# Side-chain changes in a minibinder against an actinomycete ferredoxin

One leucine on a helix of this ferredoxin from Actinomycetes lay at the centre of the binding site, enclosed by side chains from two helices of a 77-residue minibinder. All structures and binding outcomes here were computed; none was measured.

Target: MAWKVEIDPRQCIASGSCAAIAPDLFTVDGAHARPLKEHIEEDERALDAADLCPALAITVHDGEGGVIGPRP

Starting binder: QINIIRRMIRKYREKIKGMSALEIQKTTGRGIINILNFWREMRAKGFMKDVSRKDVIKLLKEFVRDAREEVLKEMQQ

Folding the sequences together gives this model.
């Protein structure tokens, strides 16, 4: 089941934390971070990146469209 | 060896006190990067064998929650 990763450009501060957490899932390109692929295989590192984002700019959706990250 | 990471986090917690909301967020992000890179480098050199990635992530989640509370305090004043 594939997950979808989104980053809100209005919230993103380009801190680089997501790339440090999951460098094969995220990159920082100038002013904003972005996922290298919007659709990924299930990977807890994407959830960790969402949980640790200081600006809460990262959202992860499961294959049914439900929000699963950031986790409570 | 995990106490080294706890000490690093404590220093960042002290540093963010009194910062603006944006500065807290930037400093928190830099702290996350520095701590993860340090832990990875130590593991590559054969240290931190009893400190898992999950251990480090758990400590960083606690730090981020504290940092977000500090942002809320700044915004309320």
């Amino acid at each position: 089941m594939a997950w979808k990763v989104e980053i809100d450009p209005r919230q993103c501060i380009a801190s680089g934390s997501c790339a440090a957490i999951a460098p094969d899932l995220f990159t920082v390109d100038g002013a904003h971070a972005r996922p290298l692929k919007e659709h990924i295989e299930e990977d807890e590192r994407a959830l960790d990146a969402a949980d640790l984002c200081p600006a809460l700019a990262i959202t992860v959706h499961d294959g049914e469209g439900g929000v699963i990250g950031p986790r409570p | 060896q995990i106490n080294i990471i706890r000490r690093m986090i404590r220093k960042y917690r002290e540093k963010i006190k009194g910062m603006s909301a944006l500065e807290i967020q930037k400093t928190t992000g830099r702290g996350i990067i520095n701590i993860l890179n340090f832990w990875r480098e130590m593991r590559a050199k054969g240290f931190m064998k009893d400190v898992s990635r999950k251990d480090v992530i758990k400590l960083l989640k606690e730090f981020v929650r504290d940092a977000r509370e500090e942002v809320l305090k700044e915004m309320q004043q």

That leucine, target Leu52, was surrounded by binder Ile32, Ile57, Leu60, Lys61 and Val64. Binder helix 2 also covered target Ala20, Ile21 and Pro54, while helix 3 faced the target's acidic Asp48 and Asp51. Every change below refers to the binder, and each variant was made from the best design so far.

## 1. Q25H + R53L + R68F

Binder Gln25 lay against target Pro54 and Ala55, Arg53 formed a salt bridge with target Asp48, and Arg68 hydrogen-bonded to the target backbone at Asp51 and Cys53. Predicted binding was greatly reduced. The variant could not be placed reliably, although losing both arginines' polar bonds is a plausible cause.

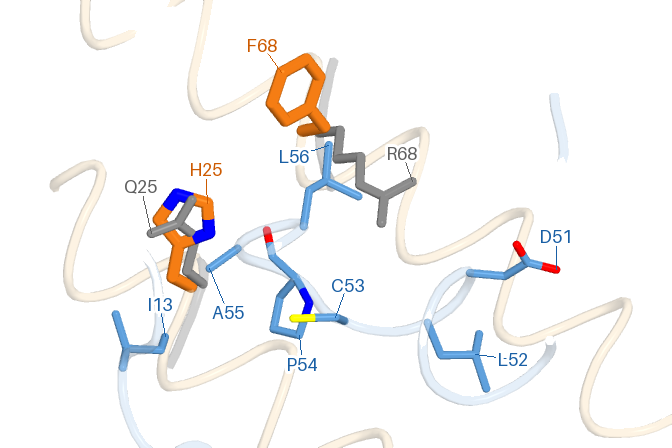
R68F and Q25H near target Asp51, Cys53 and Pro54, with old side chains gray, new ones orange and target residues blue. These views use one predicted model apiece and draw its polar contacts as dashes; the discussion ignores those that don't recur across predictions.

## 2. L36S + R65M

Binder Leu36 covered target Ala20 and Ile21; Arg65 had no lasting partner. The modelled interaction became much weaker, with no dependable binding geometry. Small, polar serine probably covered that nonpolar patch poorly, though its effect was not isolated.

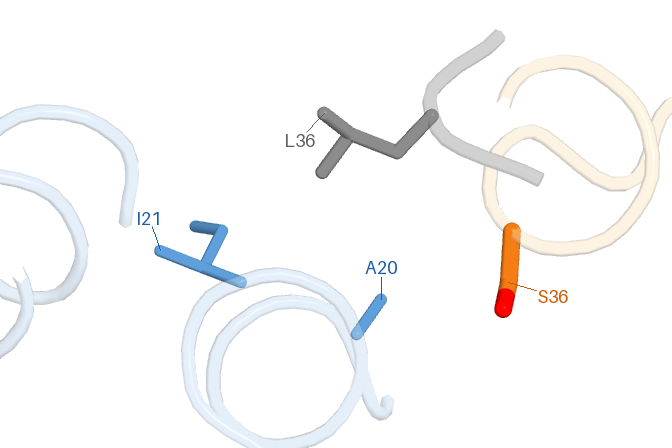
L36S beside target Ala20 and Ile21, with the variant overlaid on the earlier pose.

## 3. Q25R + L36F + K61E

Binder Gln25 touched target Pro54, Leu36 touched target Ala20 and Ile21, and Lys61 paired with target Asp48 and Asp51. The result was a predicted loss. Arg25 and Phe36 kept their predecessors' partners. Glu61 gained a salt bridge to target Arg71, but repulsion from the two aspartates probably outweighed it.

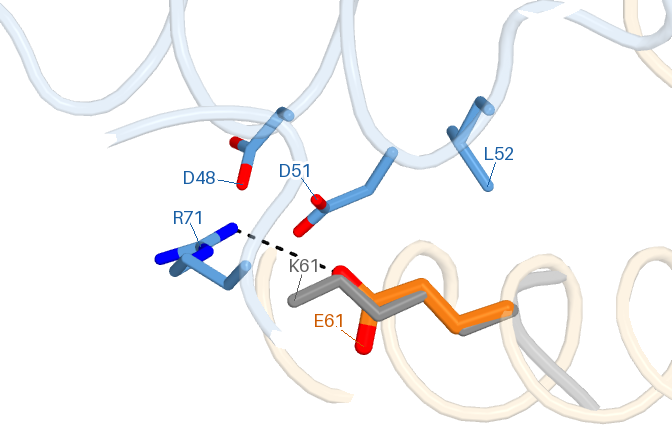
K61E among target Asp48, Asp51, Leu52 and Arg71.

## 4. K54H + L60I + R68L

Binder Lys54 had no regular contact, Leu60 met target Leu52, and Arg68 bonded to the target backbone. This variant was inferior by the score. Ile60 still met Leu52 and Leu68 reached target Leu56, but a leucine side chain cannot donate hydrogen bonds, which likely contributed.

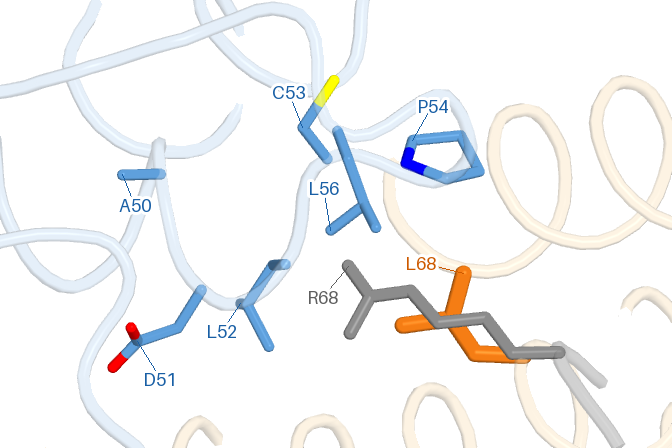
R68L beside target Asp51, Cys53 and Leu56.

## 5. Q25L + V71A

Binder Gln25 rested on target Pro54 and Ala55, while Val71 made no steady contact. Predicted binding improved, and both changes were carried forward. Leu25 sat on Pro54, which also gained a contact from binder Val64 and a backbone hydrogen bond from binder Arg68. Better enclosure of the nonpolar proline may have outweighed contacts lost at target Ile21 and Leu52.

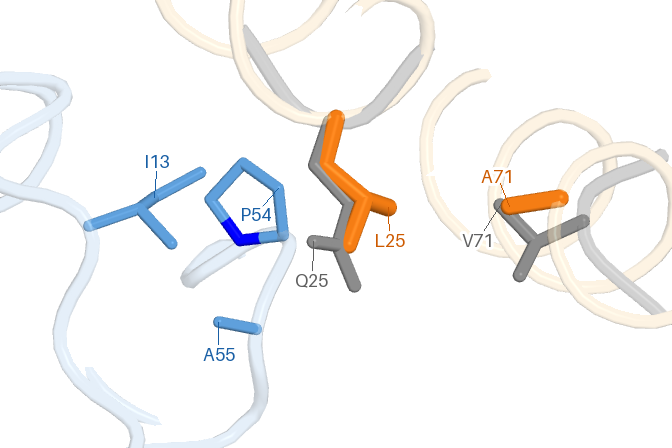
Q25L and V71A, with target Ile13, Pro54 and Ala55.

## 6. Q1D + L25Q + A71V + Q76N

This reversed the previous pair and altered two residues near the binder's ends; only Leu25 had touched the target, at Pro54. The combination was expected to reduce affinity. Gln25 regained target Ala55, but binder Val64 and Arg68 let go of Pro54, supporting the idea that enclosing the proline mattered.

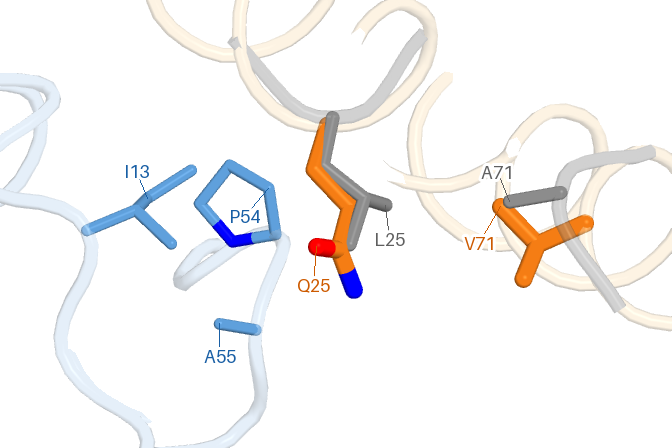
L25Q and A71V, with target Ile13, Pro54 and Ala55.

## 7. L22V + I32L + L36A + K61Y

Binder Leu22 touched target Ile13, Ile32 target Ser17 and Leu52, and Leu36 target Ala20 and Ile21; Lys61 paired with target Asp51. A large predicted loss followed. Leu32 added target Pro54, but Val22 lost Ile13, Ala36 lost Ile21, and Tyr61 offered no salt bridge. Reduced reach and the missing charge probably both counted.

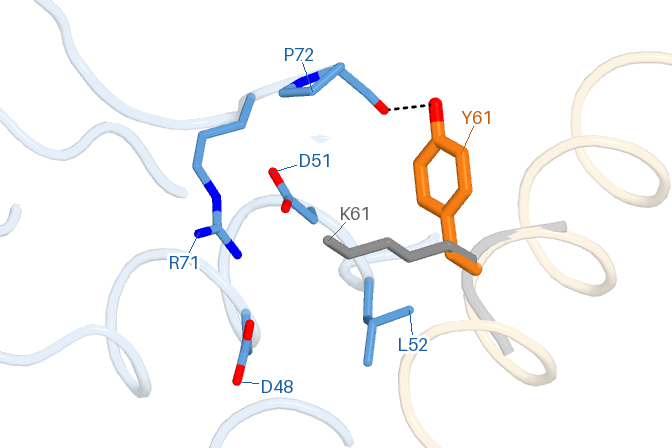
K61Y near target Asp48, Asp51 and Leu52.

## 8. Q1S + E14R + R53Y

Of these binder residues, only Arg53 engaged the target, pairing with its Asp48 and leaning on its Arg45. The modelled interaction grew stronger, and all three changes were kept. Tyr53 lay against Asp48 and hydrogen-bonded to it. It may have satisfied the acid without placing positive charge beside Arg45, though the other changes could share the credit.

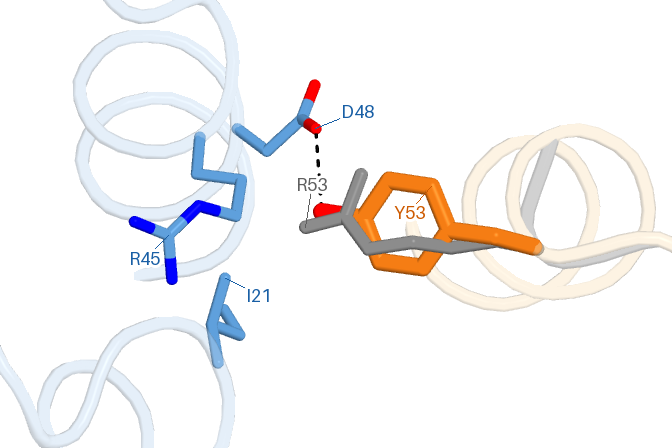
R53Y with target Ile21, Arg45 and Asp48.

## 9. Y53F + K58R + L72E

Binder Tyr53 hydrogen-bonded to target Asp48, whereas Lys58 and Leu72 had no stable partners. Predicted binding was reduced. Phe53 only grazed target Ile21, Arg45 and Asp48. Phenylalanine is tyrosine without the hydroxyl, so that group may have anchored the ring, although the accompanying changes blur the comparison.

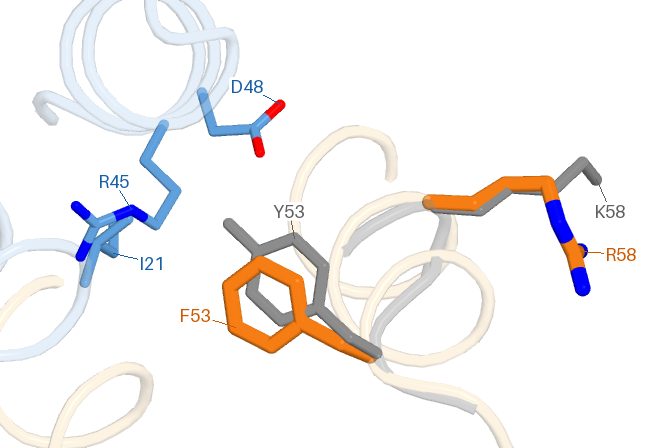
Y53F and K58R, with target Ile21, Arg45 and Asp48.

## 10. L22S + R40F + K61N

Binder Leu22 brushed target Ile13, Arg40 bonded to the target backbone at Ala20 and Ile21, and Lys61 paired with target Asp51. By the score, the variant was far inferior. No trustworthy arrangement emerged, perhaps because both contacting helices lost a polar anchor at once.

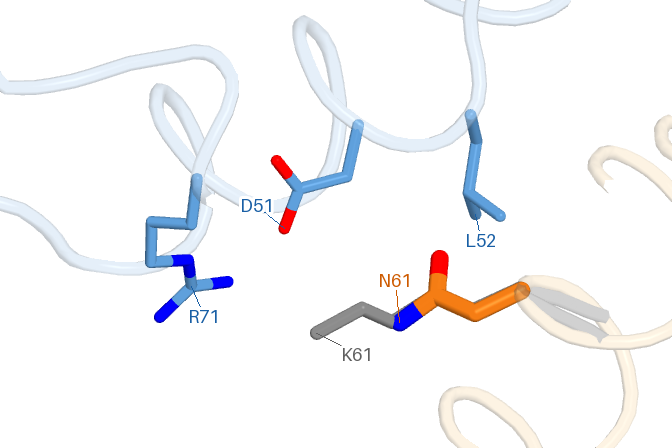
K61N near target Asp51, Leu52 and Arg71, with the variant superimposed on the earlier pose.

## 11. G29M + I32M + I33N + R40Y

Binder Gly29 skimmed target Ser15, Ser17 and Pro54. Ile32 and Ile33 shared target Ser17, and Arg40 held the target backbone. These changes were expected to reduce affinity sharply. Met29 reached target Ile13, Ser15 and Pro54, but Met32 and Asn33 lost Ser17, and Tyr40 made no hydrogen bonds. Binder Leu60 and Arg68 also lost contacts, suggesting that bulk in place of glycine disturbed the wider fit.

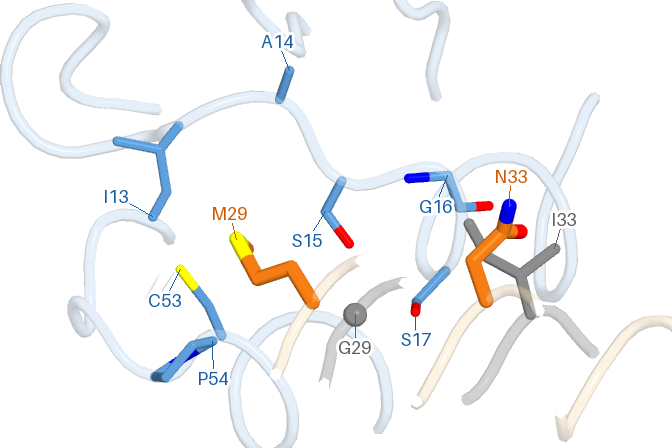
I33N and G29M near target Ile13, Ser15, Gly16, Ser17 and Pro54.

## 12. K26I + Y53D

Binder Lys26 lightly touched target Ile13, and Tyr53 bonded to target Asp48. The modelled interaction weakened greatly. Ile26 remained at the fringe of Ile13, while Asp53 found no steady partner. The likelier cause was position 53, where a short, negative side chain replaced a hydrogen-bond donor facing an acid.

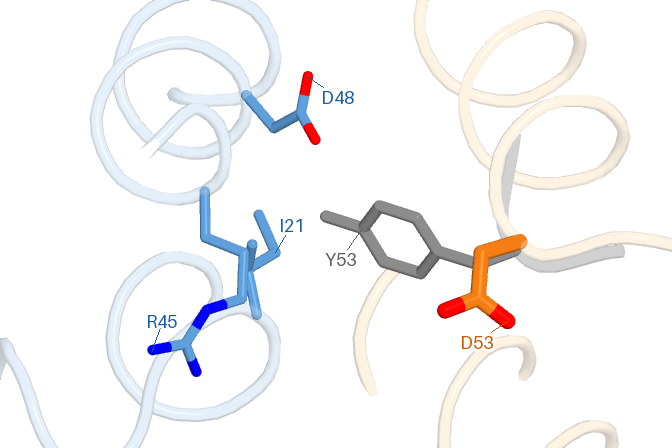
Y53D with target Ile21, Arg45 and Asp48.

## 13. L36V + Y53W + V64I

Binder Leu36 covered target Ala20 and Ile21, Tyr53 held target Asp48, and Val64 met target Leu52 and Pro54. This brought a predicted loss. Trp53 retained a hydrogen bond to Asp48 and Ile64 added target Cys53, but Val36 scarcely reached its patch and binder Ile32 lost Leu52. Those packing losses may have outweighed the additions.

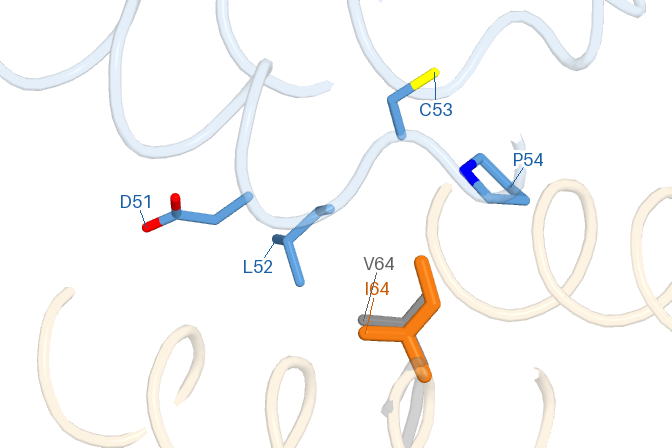
V64I beside target Leu52, Cys53 and Pro54.

## 14. L36Y + R40P + L60Y

Binder Leu36 and Arg40 both engaged target Ala20 and Ile21, while Leu60 met target Leu52. Predicted binding was severely reduced. Both tyrosines kept those partners, and Tyr36 added a backbone bond to Ile21, but Pro40 lost contact. Proline lacks arginine's donors and may also have distorted helix 2.

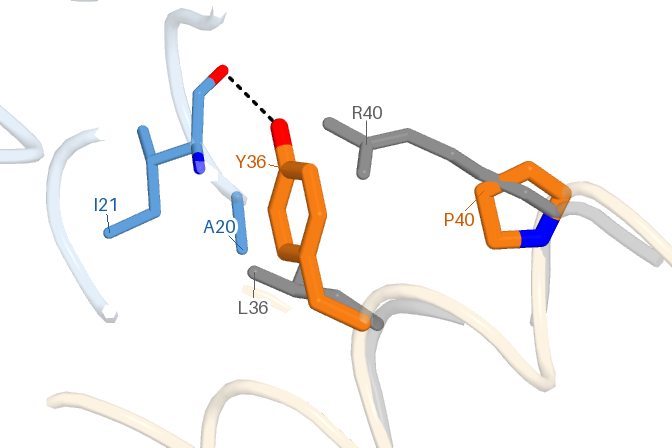
L36Y and R40P beside target Ala20 and Ile21.

## 15. I32V + R40Y + K61F

Binder Ile32 and Lys61 flanked target Leu52, with Lys61 also pairing with target Asp51; Arg40 bonded to the target backbone. The predicted loss was large. Neither Val32 nor Phe61 held Leu52, the salt bridge disappeared, and Tyr40 had no lasting contact. Poorer packing and lost polar bonds probably acted together.

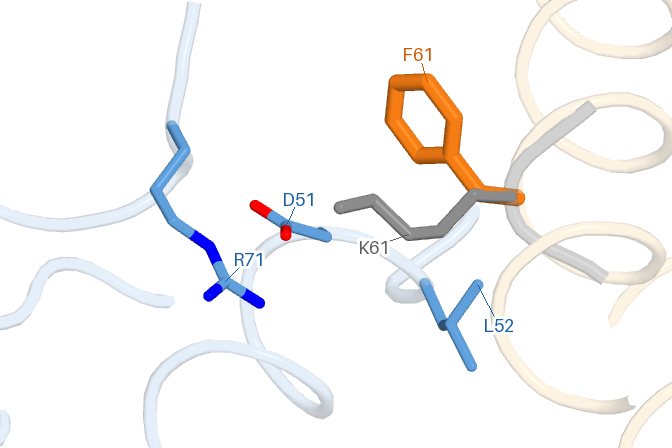
K61F near target Asp51, Leu52 and Arg71.

## 16. K11E + R30I + R68L + L72I

Among these binder residues, only Arg68 consistently reached the target, bonding to its backbone at Asp51, Cys53 and Pro54. The variant proved far inferior by the score. Leu68 touched target Pro54 and Leu56 but formed none of those bonds. As in variant 4, nonpolar contact seemed a poor substitute, though neither variant isolated R68L.

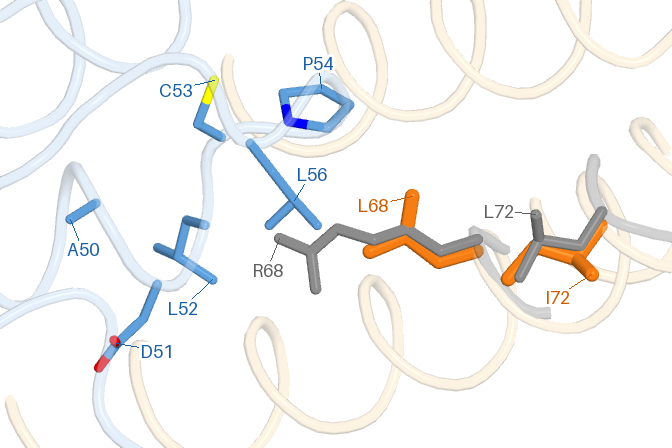
R68L and L72I, with target Asp51, Cys53, Pro54 and Leu56.

## 17. L22V + L25Y + T28V + K61T

Binder Leu22 grazed target Ile13, Leu25 and more faintly Thr28 touched target Pro54, and Lys61 paired with target Asp51. The modelled interaction became far weaker. Tyr25 spanned Ile13 and Pro54, Val28 stayed marginal, and Val22 lost contact. Thr61 hardly reached Asp51 or target Leu52, again suggesting that lysine's length and charge mattered.

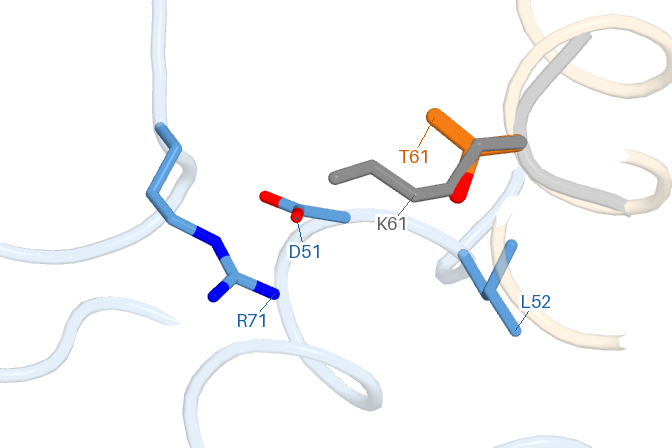
K61T near target Asp51, Leu52 and Arg71.

## 18. E23A + K26L + E69K + K73R

Binder Lys26 brushed target Ile13, and the other three had no steady contacts. The changes were expected to enhance affinity, and all four were kept. Leu26 settled against Ile13, as did binder Leu22. Covering this hydrophobic residue probably helped, and shape may explain why isoleucine only grazed it in variant 12. The altered surface charge could also have contributed.

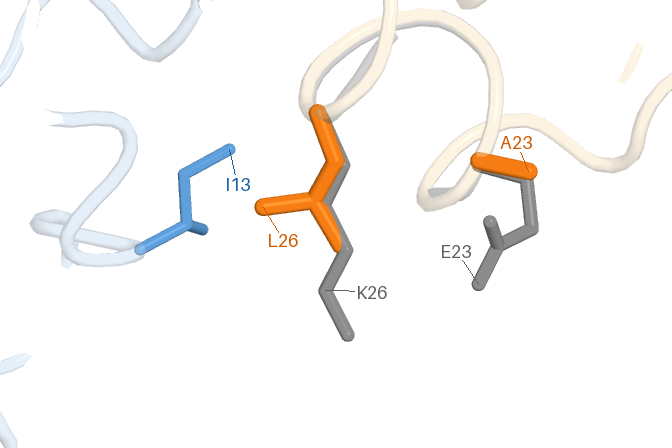
K26L and E23A, with target Ile13.

## What the target wants from a binder

Variant 18 was the best overall, far superior to the start by the score, with a confidently modelled interface. It carried Q1S + E14R + E23A + Q25L + K26L + R53Y + E69K + V71A + K73R.

Final binder: SINIIRRMIRKYRRKIKGMSALAILLTTGRGIINILNFWREMRAKGFMKDVSYKDVIKLLKEFVRDARKEALREMQQ

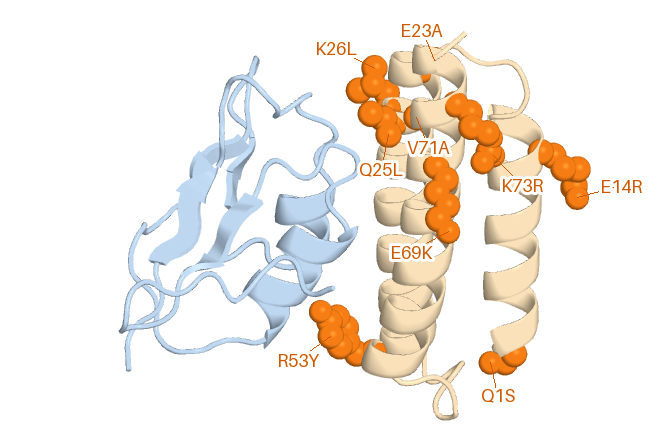
The final complex, with the target pale blue, the binder pale orange and side chains that differ from the start as orange spheres.

Because changes always came in groups, preferences at single positions remain inferences. The predictions favored aliphatic side chains over the target's nonpolar patches: binder Ile32, Leu60 and Val64 around target Leu52, Leu25 on target Pro54, Leu22 and Leu26 on target Ile13, and Ile33 and Leu36 along the target's Gly16 to Ile21 stretch.

They also favored long hydrogen-bond donors around that core: binder Arg40 and Arg68 for the target backbone, Tyr53 for target Asp48, and Lys61 for target Asp48 and Asp51. They disfavored variants that put acids at binder positions 53 or 61, removed the charge at 61, replaced arginine at 40 or 68, shortened Leu22 or Leu36, or, less certainly, added bulk at Gly29.